Nanobody variants against an XkdF domain protein

The target was a phage-like element PBSX protein containing an XkdF domain, and the sequence used may be only one domain of it. The site consisted mostly of loops, together with an N-terminal strand and a short helical stretch.

Target sequence: MSLPTYKLVISDNENDKTEVDFVGLVDRPAIERDFLAFKEKQMLFIEDEDQRIVTGPAMVPDMPIFRKDKEYGEYYVVFEADTISKIVQRFFKKGYQGNINLDHKRKDLVADSVFFESWIVDREKGKQPLKGMDDLPDGTWFLSAKINNDEAWEKIKAGEVKGFSVEGVFEFLEVSEPDPEEEMLEMISQYLGESDVE

Starting nanobody (VHH, 121 residues): EVQLVESGGGVVQPGGSLRLSCAASGFTFSKYQMSWVRQAPGKGPEWVSWIYLTGIATSYADSVKGRFTISRDNSKNTLYLQMNSLRPEDTALYYCARDVFISGKGQYDYSSQGTLVTVSS

Predicted structure:
Amino acid sequence: MSLPTYKLVISDNENDKTEVDFVGLVDRPAIERDFLAFKEKQMLFIEDEDQRIVTGPAMVPDMPIFRKDKEYGEYYVVFEADTISKIVQRFFKKGYQGNINLDHKRKDLVADSVFFESWIVDREKGKQPLKGMDDLPDGTWFLSAKINNDEAWEKIKAGEVKGFSVEGVFEFLEVSEPDPEEEMLEMISQYLGESDVE
Amino acid sequence: EVQLVESGGGVVQPGGSLRLSCAASGFTFSKYQMSWVRQAPGKGPEWVSWIYLTGIATSYADSVKGRFTISRDNSKNTLYLQMNSLRPEDTALYYCARDVFISGKGQYDYSSQGTLVTVSS
Repeated sequence: MSLPTYKLVISDNENDKTEVDFVGLVDRPAIERDFLAFKEKQMLFIEDEDQRIVTGPAMVPDMPIFRKDKEYGEYYVVFEADTISKIVQRFFKKGYQGNINLDHKRKDLVADSVFFESWIVDREKGKQPLKGMDDLPDGTWFLSAKINNDEAWEKIKAGEVKGFSVEGVFEFLEVSEPDPEEEMLEMISQYLGESDVE
Repeated sequence: EVQLVESGGGVVQPGGSLRLSCAASGFTFSKYQMSWVRQAPGKGPEWVSWIYLTGIATSYADSVKGRFTISRDNSKNTLYLQMNSLRPEDTALYYCARDVFISGKGQYDYSSQGTLVTVSS
């Protein structure tokens, strides 16, 4: 069996502060132990070298993202298309379009740079993925950034930056009620799983 | 009605190859992630491989990594599993499943009946 997979959401209550507030320039958009496609693929396109403009996907619906932490071990997380839409709306409502960093290090702000194009793929409405990325589905969030920072730009040109990766605070979507047989197994599993790991 | 019909099973010698197919109907195939699952005699189900709805991302169990290749053709509503360098321990009933995320379990809501793969001298 593959690792457990959880859906992440944000609250409709803005006071709960679940949001994406940064987008990082990263050399590996996600750590994948079992996925081959994204870890070797260049997901950041230099649209204009003289203007220092790059474009790529920031979020892809239902794409497993590997996570490892002390509390839950190894697992995947996914974002549904509707969640991505809410994330994007809140990101721009809160004015985060200048929040760019390197490798998810908040002190490594990519100064004087900005996300200036944003769209969600919707082919029926003529909102297409970037040319050459036609295998990304509807609901994918694309961004274009103007990179005025010399250090970040040199890393992009050197191929050290492979894509965008979002950073933020999210909630795990609670499980809808399982069928009766599954509910019984979960109750037994929860009881046995109460043995402390941390 | 959702239907998944697999084919391509059979008997093969160790080191041989087989290609399994899974024909899908009754749903929009391109909107679903898919998995191959196998069940050896007297054992529980074992996940084999997974593919994203566009085919851009794949994943494999460690036991088959480097030997098996999952693919899909969304224009033909068909899922494939190319199995190379087959071993006796790959002997199992193989079935395809529509992969959905419920409760973090990687649940399958529909699966095929399965095709038998036997690897023996």

Residues were numbered sequentially along each chain, not by an antibody scheme. All structures and outcomes came from computational prediction, not from an assay.

In the starting design, binder Gln33, Tyr52 and Thr54 hydrogen-bonded to the backbone of target Asp62, Pro61 and Asp135, respectively. Binder Trp47 lay against target Met1 and Ser2, Trp50 against target Phe35 and Pro64, and Phe101 against target Thr5, Lys7 and Val78. Each mutant of the binder was built on, and compared with, the best design so far, called the baseline.

The Leu53→Tyr edit in CDR2 was predicted to be favorable for binding. Leucine had rested on target Pro137, whereas tyrosine only grazed target Pro61 and Asp62. A ring with a polar tip may suit this partly polar surface, though such light contacts did not explain the gain. The mutant became the baseline.

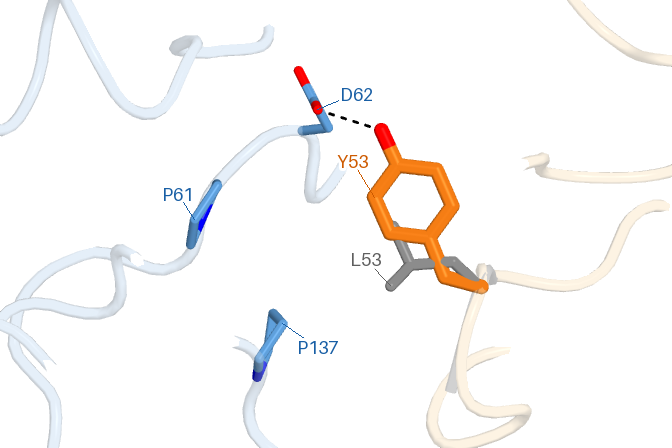
Leu53→Tyr, with the old side chain in gray, the new one in orange, and target Pro61, Asp62 and Pro137 in blue. These views use one predicted model apiece and draw its polar contacts as dashes; the discussion ignores those that don't recur across predictions.

With Tyr53→His, the binder ranked far below the baseline in predicted binding. Tyrosine had brushed target Pro61 and Asp62, but the histidine mutant could not be placed reliably on the target. A smaller, more polar ring was apparently a poor substitute, and Tyr53 stayed.

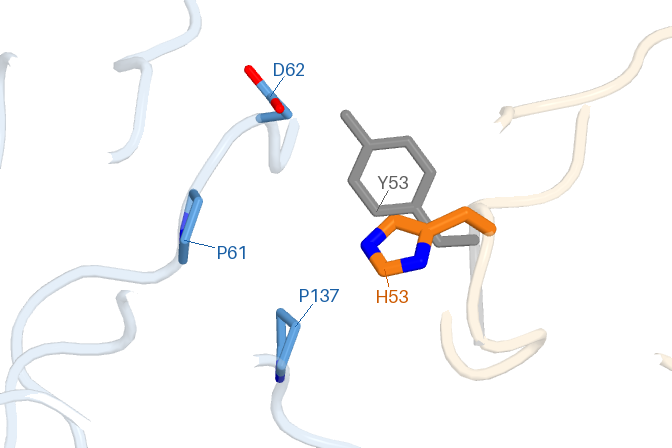
Tyr53→His laid onto the baseline pose, near target Pro61, Asp62 and Pro137.

Computed binding by the mutant carrying Ile56→Gly in CDR2 and Ile102→Tyr in CDR3 trailed far behind that of the baseline. Binder Ile56 had leaned on target Gln42, Asp135 and Leu136, while Ile102 had no consistent partner. No dependable complex emerged. Glycine may have cost packing and loosened the loop, but the edits were not tested separately, and both were dropped.

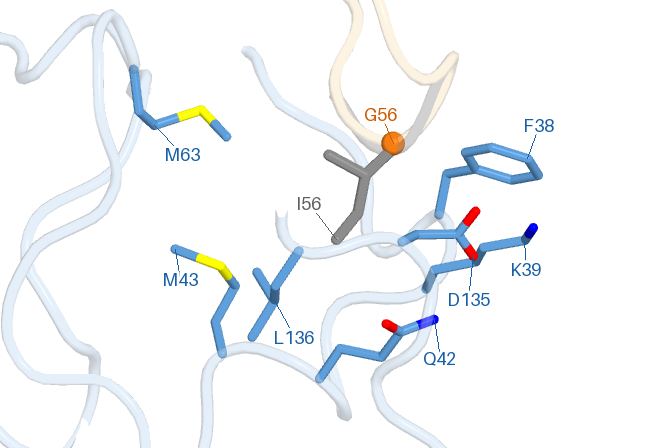
Ile56→Gly overlaid on the baseline pose, among target residues including Gln42, Asp135 and Leu136.

Ala57→Ser, Ile102→Pro and Gly104→Glu were evaluated together, and this binder was predicted to bind much more weakly than the baseline. Binder Ala57 had sat against target Met63, and Gly104 had skimmed target Thr5 and Tyr6. The mutant's position was uncertain. A hydroxyl beside methionine, a proline constraining CDR3 and a charged side chain replacing glycine were all plausible costs. None was kept.

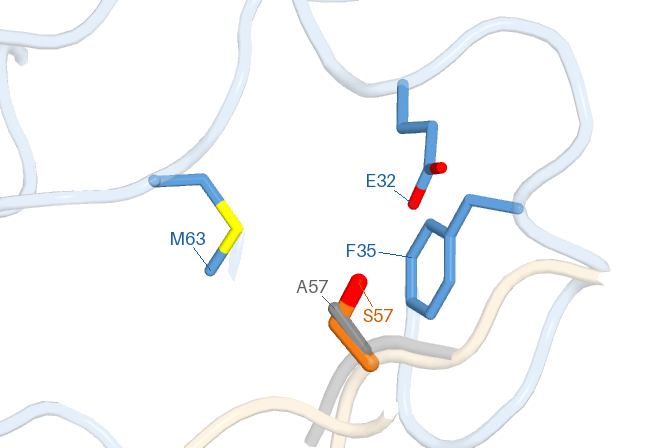
Ala57→Ser laid onto the baseline pose, with target Glu32, Phe35 and Met63.

The Ser59→Phe mutant was expected to bind the target about as well as the baseline. At the end of CDR2, serine had only just reached target Tyr76, while phenylalanine nestled against target Leu36, Pro64 and Tyr76. The binder also shifted, and its Trp47 lost contact with target Ser2, which may have offset the new hydrophobic packing. The baseline kept Ser59.

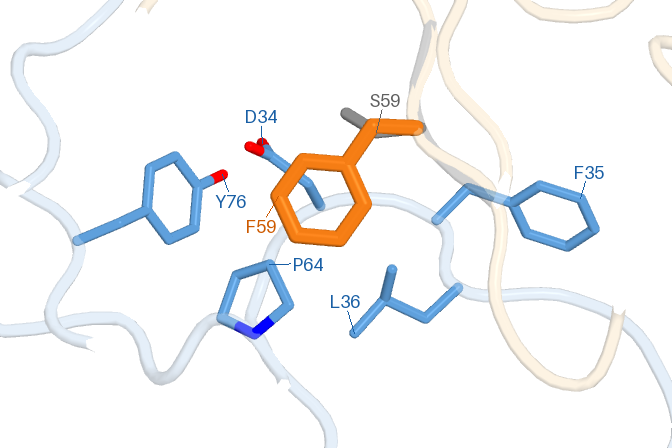
Ser59→Phe with the old binder laid onto the new pose, near target Leu36, Pro64 and Tyr76.

The Tyr53→Phe edit was computed to be unfavorable for binding. Tyrosine's light touch on target Pro61 and Asp62 gave way to packing against Asp62, and binder Phe101 gained contact with target Lys7. These contacts did not account for the decline. Since only a hydroxyl was removed, that group probably mattered beside the acidic target residue. Tyr53 was retained.

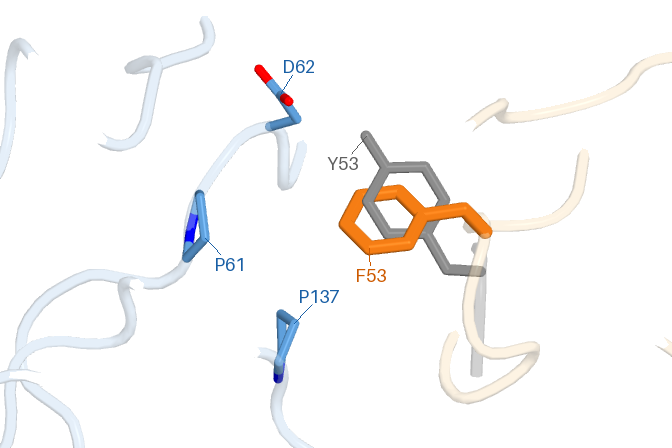
Tyr53→Phe beside target Pro61, Asp62 and Pro137.

With Gly104→Thr and Tyr108→Phe in CDR3, the binder was predicted to rank below the baseline. Binder Gly104 had lain at the edge of target Thr5 and Tyr6, and Tyr108 had made no lasting contact. The mutant had no trustworthy pose to inspect. A branched residue may have restricted the loop at 104, although the lost hydroxyl at 108 could also have contributed. Both edits were set aside.

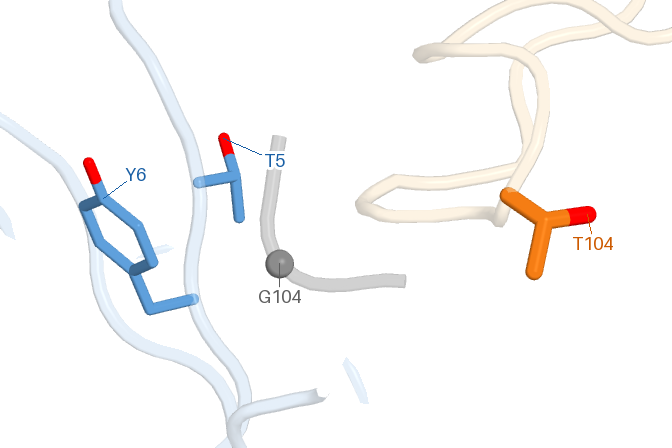
Gly104→Thr overlaid on the baseline pose, next to target Thr5 and Tyr6.

Modelled binding by the Gly104→Ile mutant fell short of the baseline's. Glycine had faintly contacted target Thr5 and Tyr6, and with isoleucine the complex was poorly defined. This single edit suggested that the position needed glycine's small size or backbone freedom next to the target strand. Gly104 stayed.

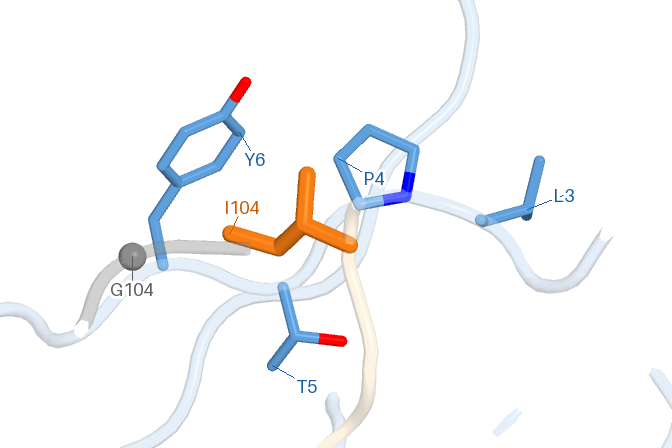
Gly104→Ile laid onto the baseline pose, with target Leu3, Pro4, Thr5 and Tyr6.

Evaluated as a pair, Gln33→Leu in CDR1 and Lys105→Arg in CDR3 gave much weaker predicted binding than the baseline. Binder Gln33 had hydrogen-bonded to the backbone of target Asp62, whereas Lys105 had no regular contact. Leucine's side chain cannot form that bond, a likely cost, but with paired edits and no reliable pose the cause remained open. Neither edit was carried forward.

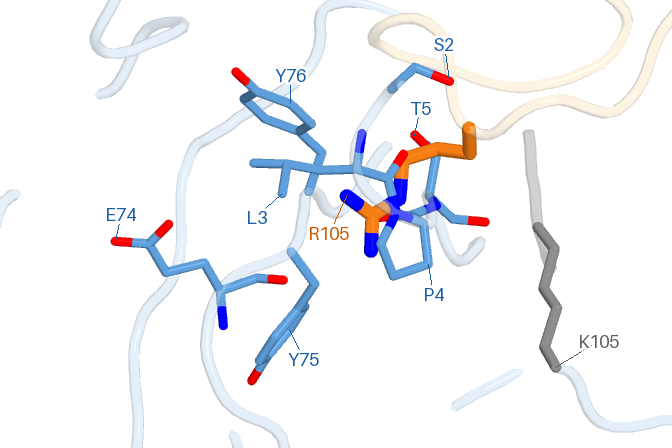
Lys105→Arg overlaid on the baseline pose, with target Ser2 to Thr5 and Glu74 to Tyr76.

The mutant with Thr54→Tyr and Ser59→Ile was expected to bind more tightly than the baseline. Binder Tyr54 gave up threonine's hydrogen bond to the backbone of target Asp135 but covered both Asp135 and Pro137. Binder Ile59 pressed on target Pro64 and Tyr76, where serine had only grazed Tyr76. The pose moved, bringing binder Tyr52 onto target Val60 and binder Ile56 onto target Met63. Broader nonpolar contact probably helped, and both edits entered the baseline.

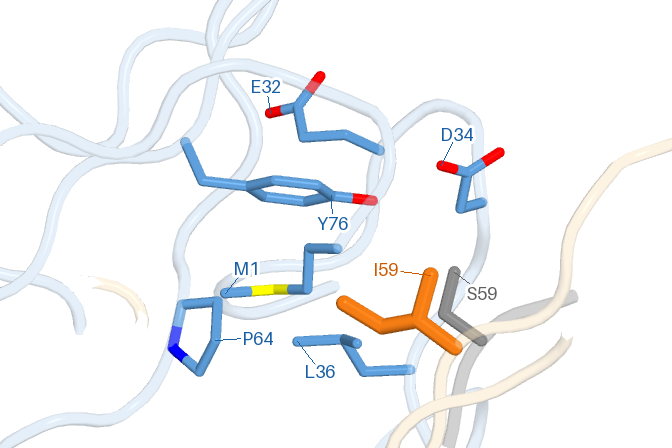
Ser59→Ile among target residues including Leu36, Pro64 and Tyr76.

The combination of Ser103→Asp and Lys105→Ile was predicted to be strongly unfavorable for binding. Binder Ser103 had skimmed target Thr5 and Val175, and Lys105 had lain against target Glu177. In the shifted pose, Asp103 met target Val175 but sat near the like charge of Glu177, while Ile105 only brushed target Thr5 and Pro64. Adding a negative charge and removing a positive one probably suited this acidic neighbor poorly. The baseline was unchanged.

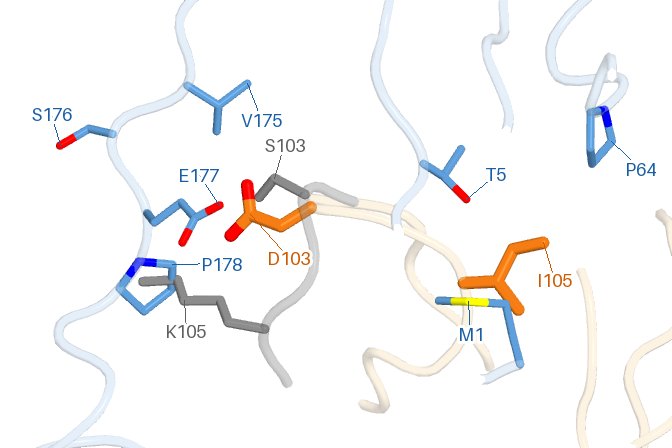
Ser103→Asp and Lys105→Ile, with target residues including Thr5, Pro64, Val175 and Glu177.

With Tyr53→Thr and Ile59→Val, the binder was computed to rank far below the baseline. In that baseline, binder Tyr53 both touched and hydrogen-bonded to target Asp62, and Ile59 rested on target Pro64 and Tyr76. The shorter replacements may not have reached these partners, though no credible pose was available to confirm it. Both were discarded.

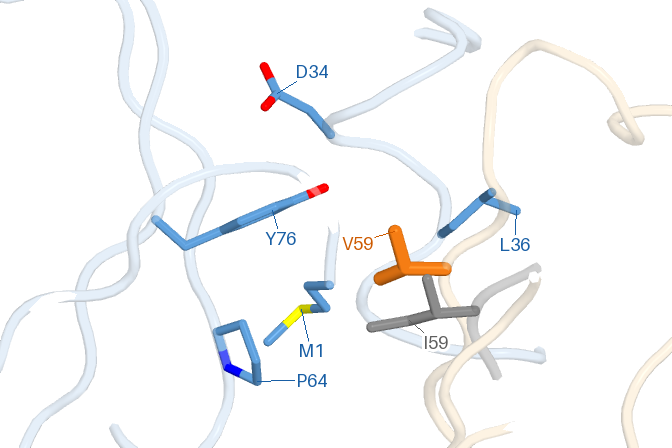
Ile59→Val near target Leu36, Pro64 and Tyr76.

Predicted binding by the mutant with Gln33→Asn, Ile59→Ser and Gly106→Leu surpassed that of the baseline. Binder Asn33 kept the hydrogen bond to the backbone of target Asp62. The restored Ser59 left target Pro64 and Tyr76 to touch target Phe35 and bond to the backbone of Asp34. Where glycine had made no stable contact, Leu106 lay against target Met1 and Thr5 and formed a backbone-to-backbone hydrogen bond with Thr5.

The binder also repositioned. Its Tyr54 gained a hydrogen bond to target Arg123, Thr58 paired its backbone with that of target Leu36, and Phe101 reached target Tyr6. Meanwhile, binder Tyr52 lost target Val60, and Tyr53 let go of target Asp62. The new backbone pairing may have outweighed these losses, though no single edit could be credited. All three passed into the baseline.

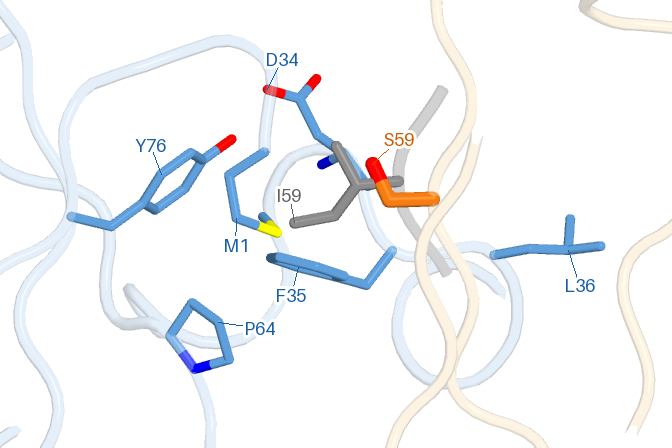
Ile59→Ser among target residues including Asp34, Phe35, Pro64 and Tyr76.

Tyr53→Met, Tyr54→Thr and Leu106→Gly were evaluated together, and this binder was modelled as binding far more weakly than the baseline. Met53 kept tyrosine's contact with target Pro137 and added Asp62. Thr54 regained the bond to the backbone of target Asp135 but lost Arg123 and Leu136, and Gly106 no longer held target Met1 or Thr5. As the pose changed, binder Ile56 picked up target Asp135 and Phe101 reached target Asp62, but Trp50 and Ser59 came off target Phe35, and Ser59 lost its bond to target Asp34. The damage seemed spread across the interface, and the edits were dropped.

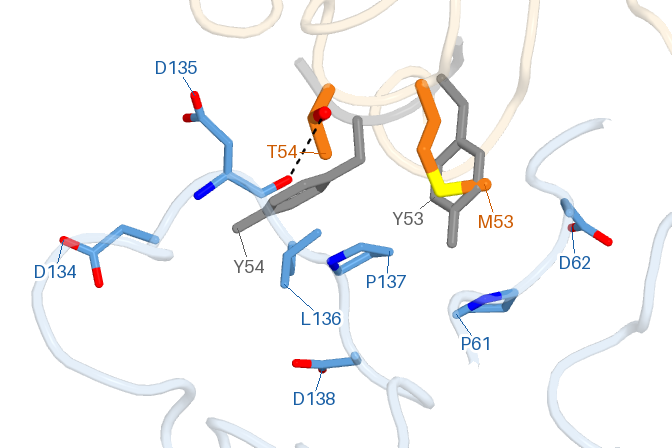
Tyr54→Thr and Tyr53→Met, with target Pro61, Asp62 and Asp134 to Asp138.

The mutant with Tyr53→Ser and Leu106→Gly was expected to bind much less tightly than the baseline. Binder Tyr53 had covered target Pro137, and Leu106 had engaged target Met1 and Thr5. The mutant found no convincing placement, perhaps because small residues removed packing at two separate parts of the site. The baseline stood.

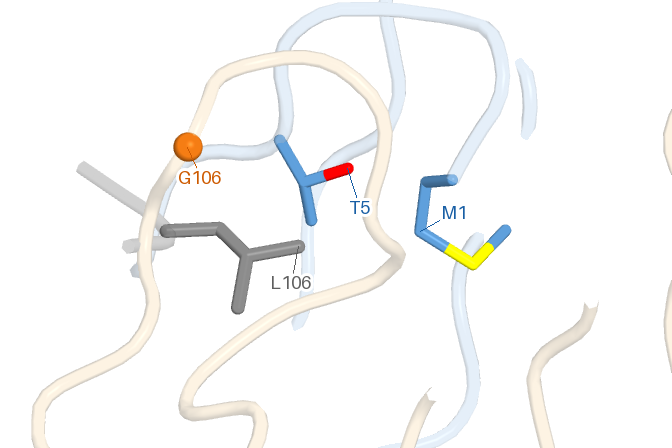
Leu106→Gly laid onto the baseline pose, beside target Met1 and Thr5.

Together, Tyr53→Ile, Ala57→Val and Gly104→Ala were predicted to be highly unfavorable for binding. In the baseline, binder Tyr53 lay on target Pro137, Ala57 fitted against target Phe38 and Met63, and Gly104 shared a backbone hydrogen bond with target Lys7. The mutant's pose was unresolved. Loss of the ring, crowding at 57 and reduced backbone freedom at 104 could each have contributed, and none of the edits was kept.

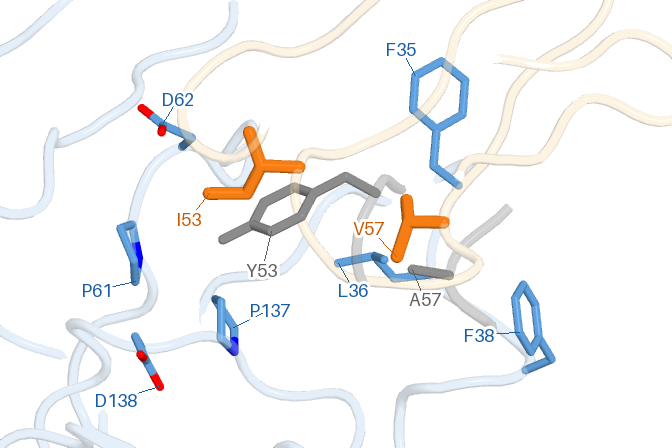
Ala57→Val and Tyr53→Ile overlaid on the baseline pose, with target residues including Phe38, Asp62 and Pro137.

The best design overall was the Gln33→Asn, Ile59→Ser and Gly106→Leu mutant, which differed from the start by Gln33→Asn, Leu53→Tyr, Thr54→Tyr and Gly106→Leu. It ranked far above the start in predicted binding, and its interface was modelled with confidence.

Final sequence: EVQLVESGGGVVQPGGSLRLSCAASGFTFSKYNMSWVRQAPGKGPEWVSWIYYYGIATSYADSVKGRFTISRDNSKNTLYLQMNSLRPEDTALYYCARDVFISGKLQYDYSSQGTLVTVSS

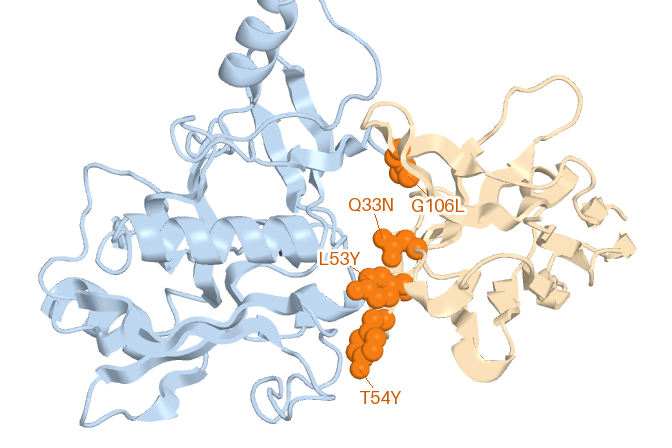
The whole final complex, with the target in pale blue, the binder in pale orange and the side chains that differ from the start as orange spheres.

Overall, the predictions favored a binder that combined aromatic packing with hydrogen bonds to the target's backbone. In CDR2, they favored tyrosines at 52, 53 and 54 around target Pro137, with Tyr54 also bonding to target Arg123. The evidence was clearest at 53, where tyrosine outranked leucine, phenylalanine and histidine in single edits. The best design also had an amide at 33 for the backbone of target Asp62, a small Ala57 against target Phe38 and Met63, and Thr58 and Ser59 bonding to the backbone of target Leu36 and Asp34. Position 59 tolerated larger hydrophobic residues as well.

Along the target's N-terminal strand, the predictions favored glycine at binder 104 and, on evidence from combined edits, leucine at 106, both pairing backbone to backbone. Binder Trp47, Trp50 and Phe101 supplied further packing but were never varied. The predictions argued against replacing Tyr53 or enlarging Gly104. Less certainly, because the edits came in groups, they also disfavored stripping the side chain from 56 or 106, enlarging 57, making 33 nonpolar, or making CDR3 more acidic near target Glu177.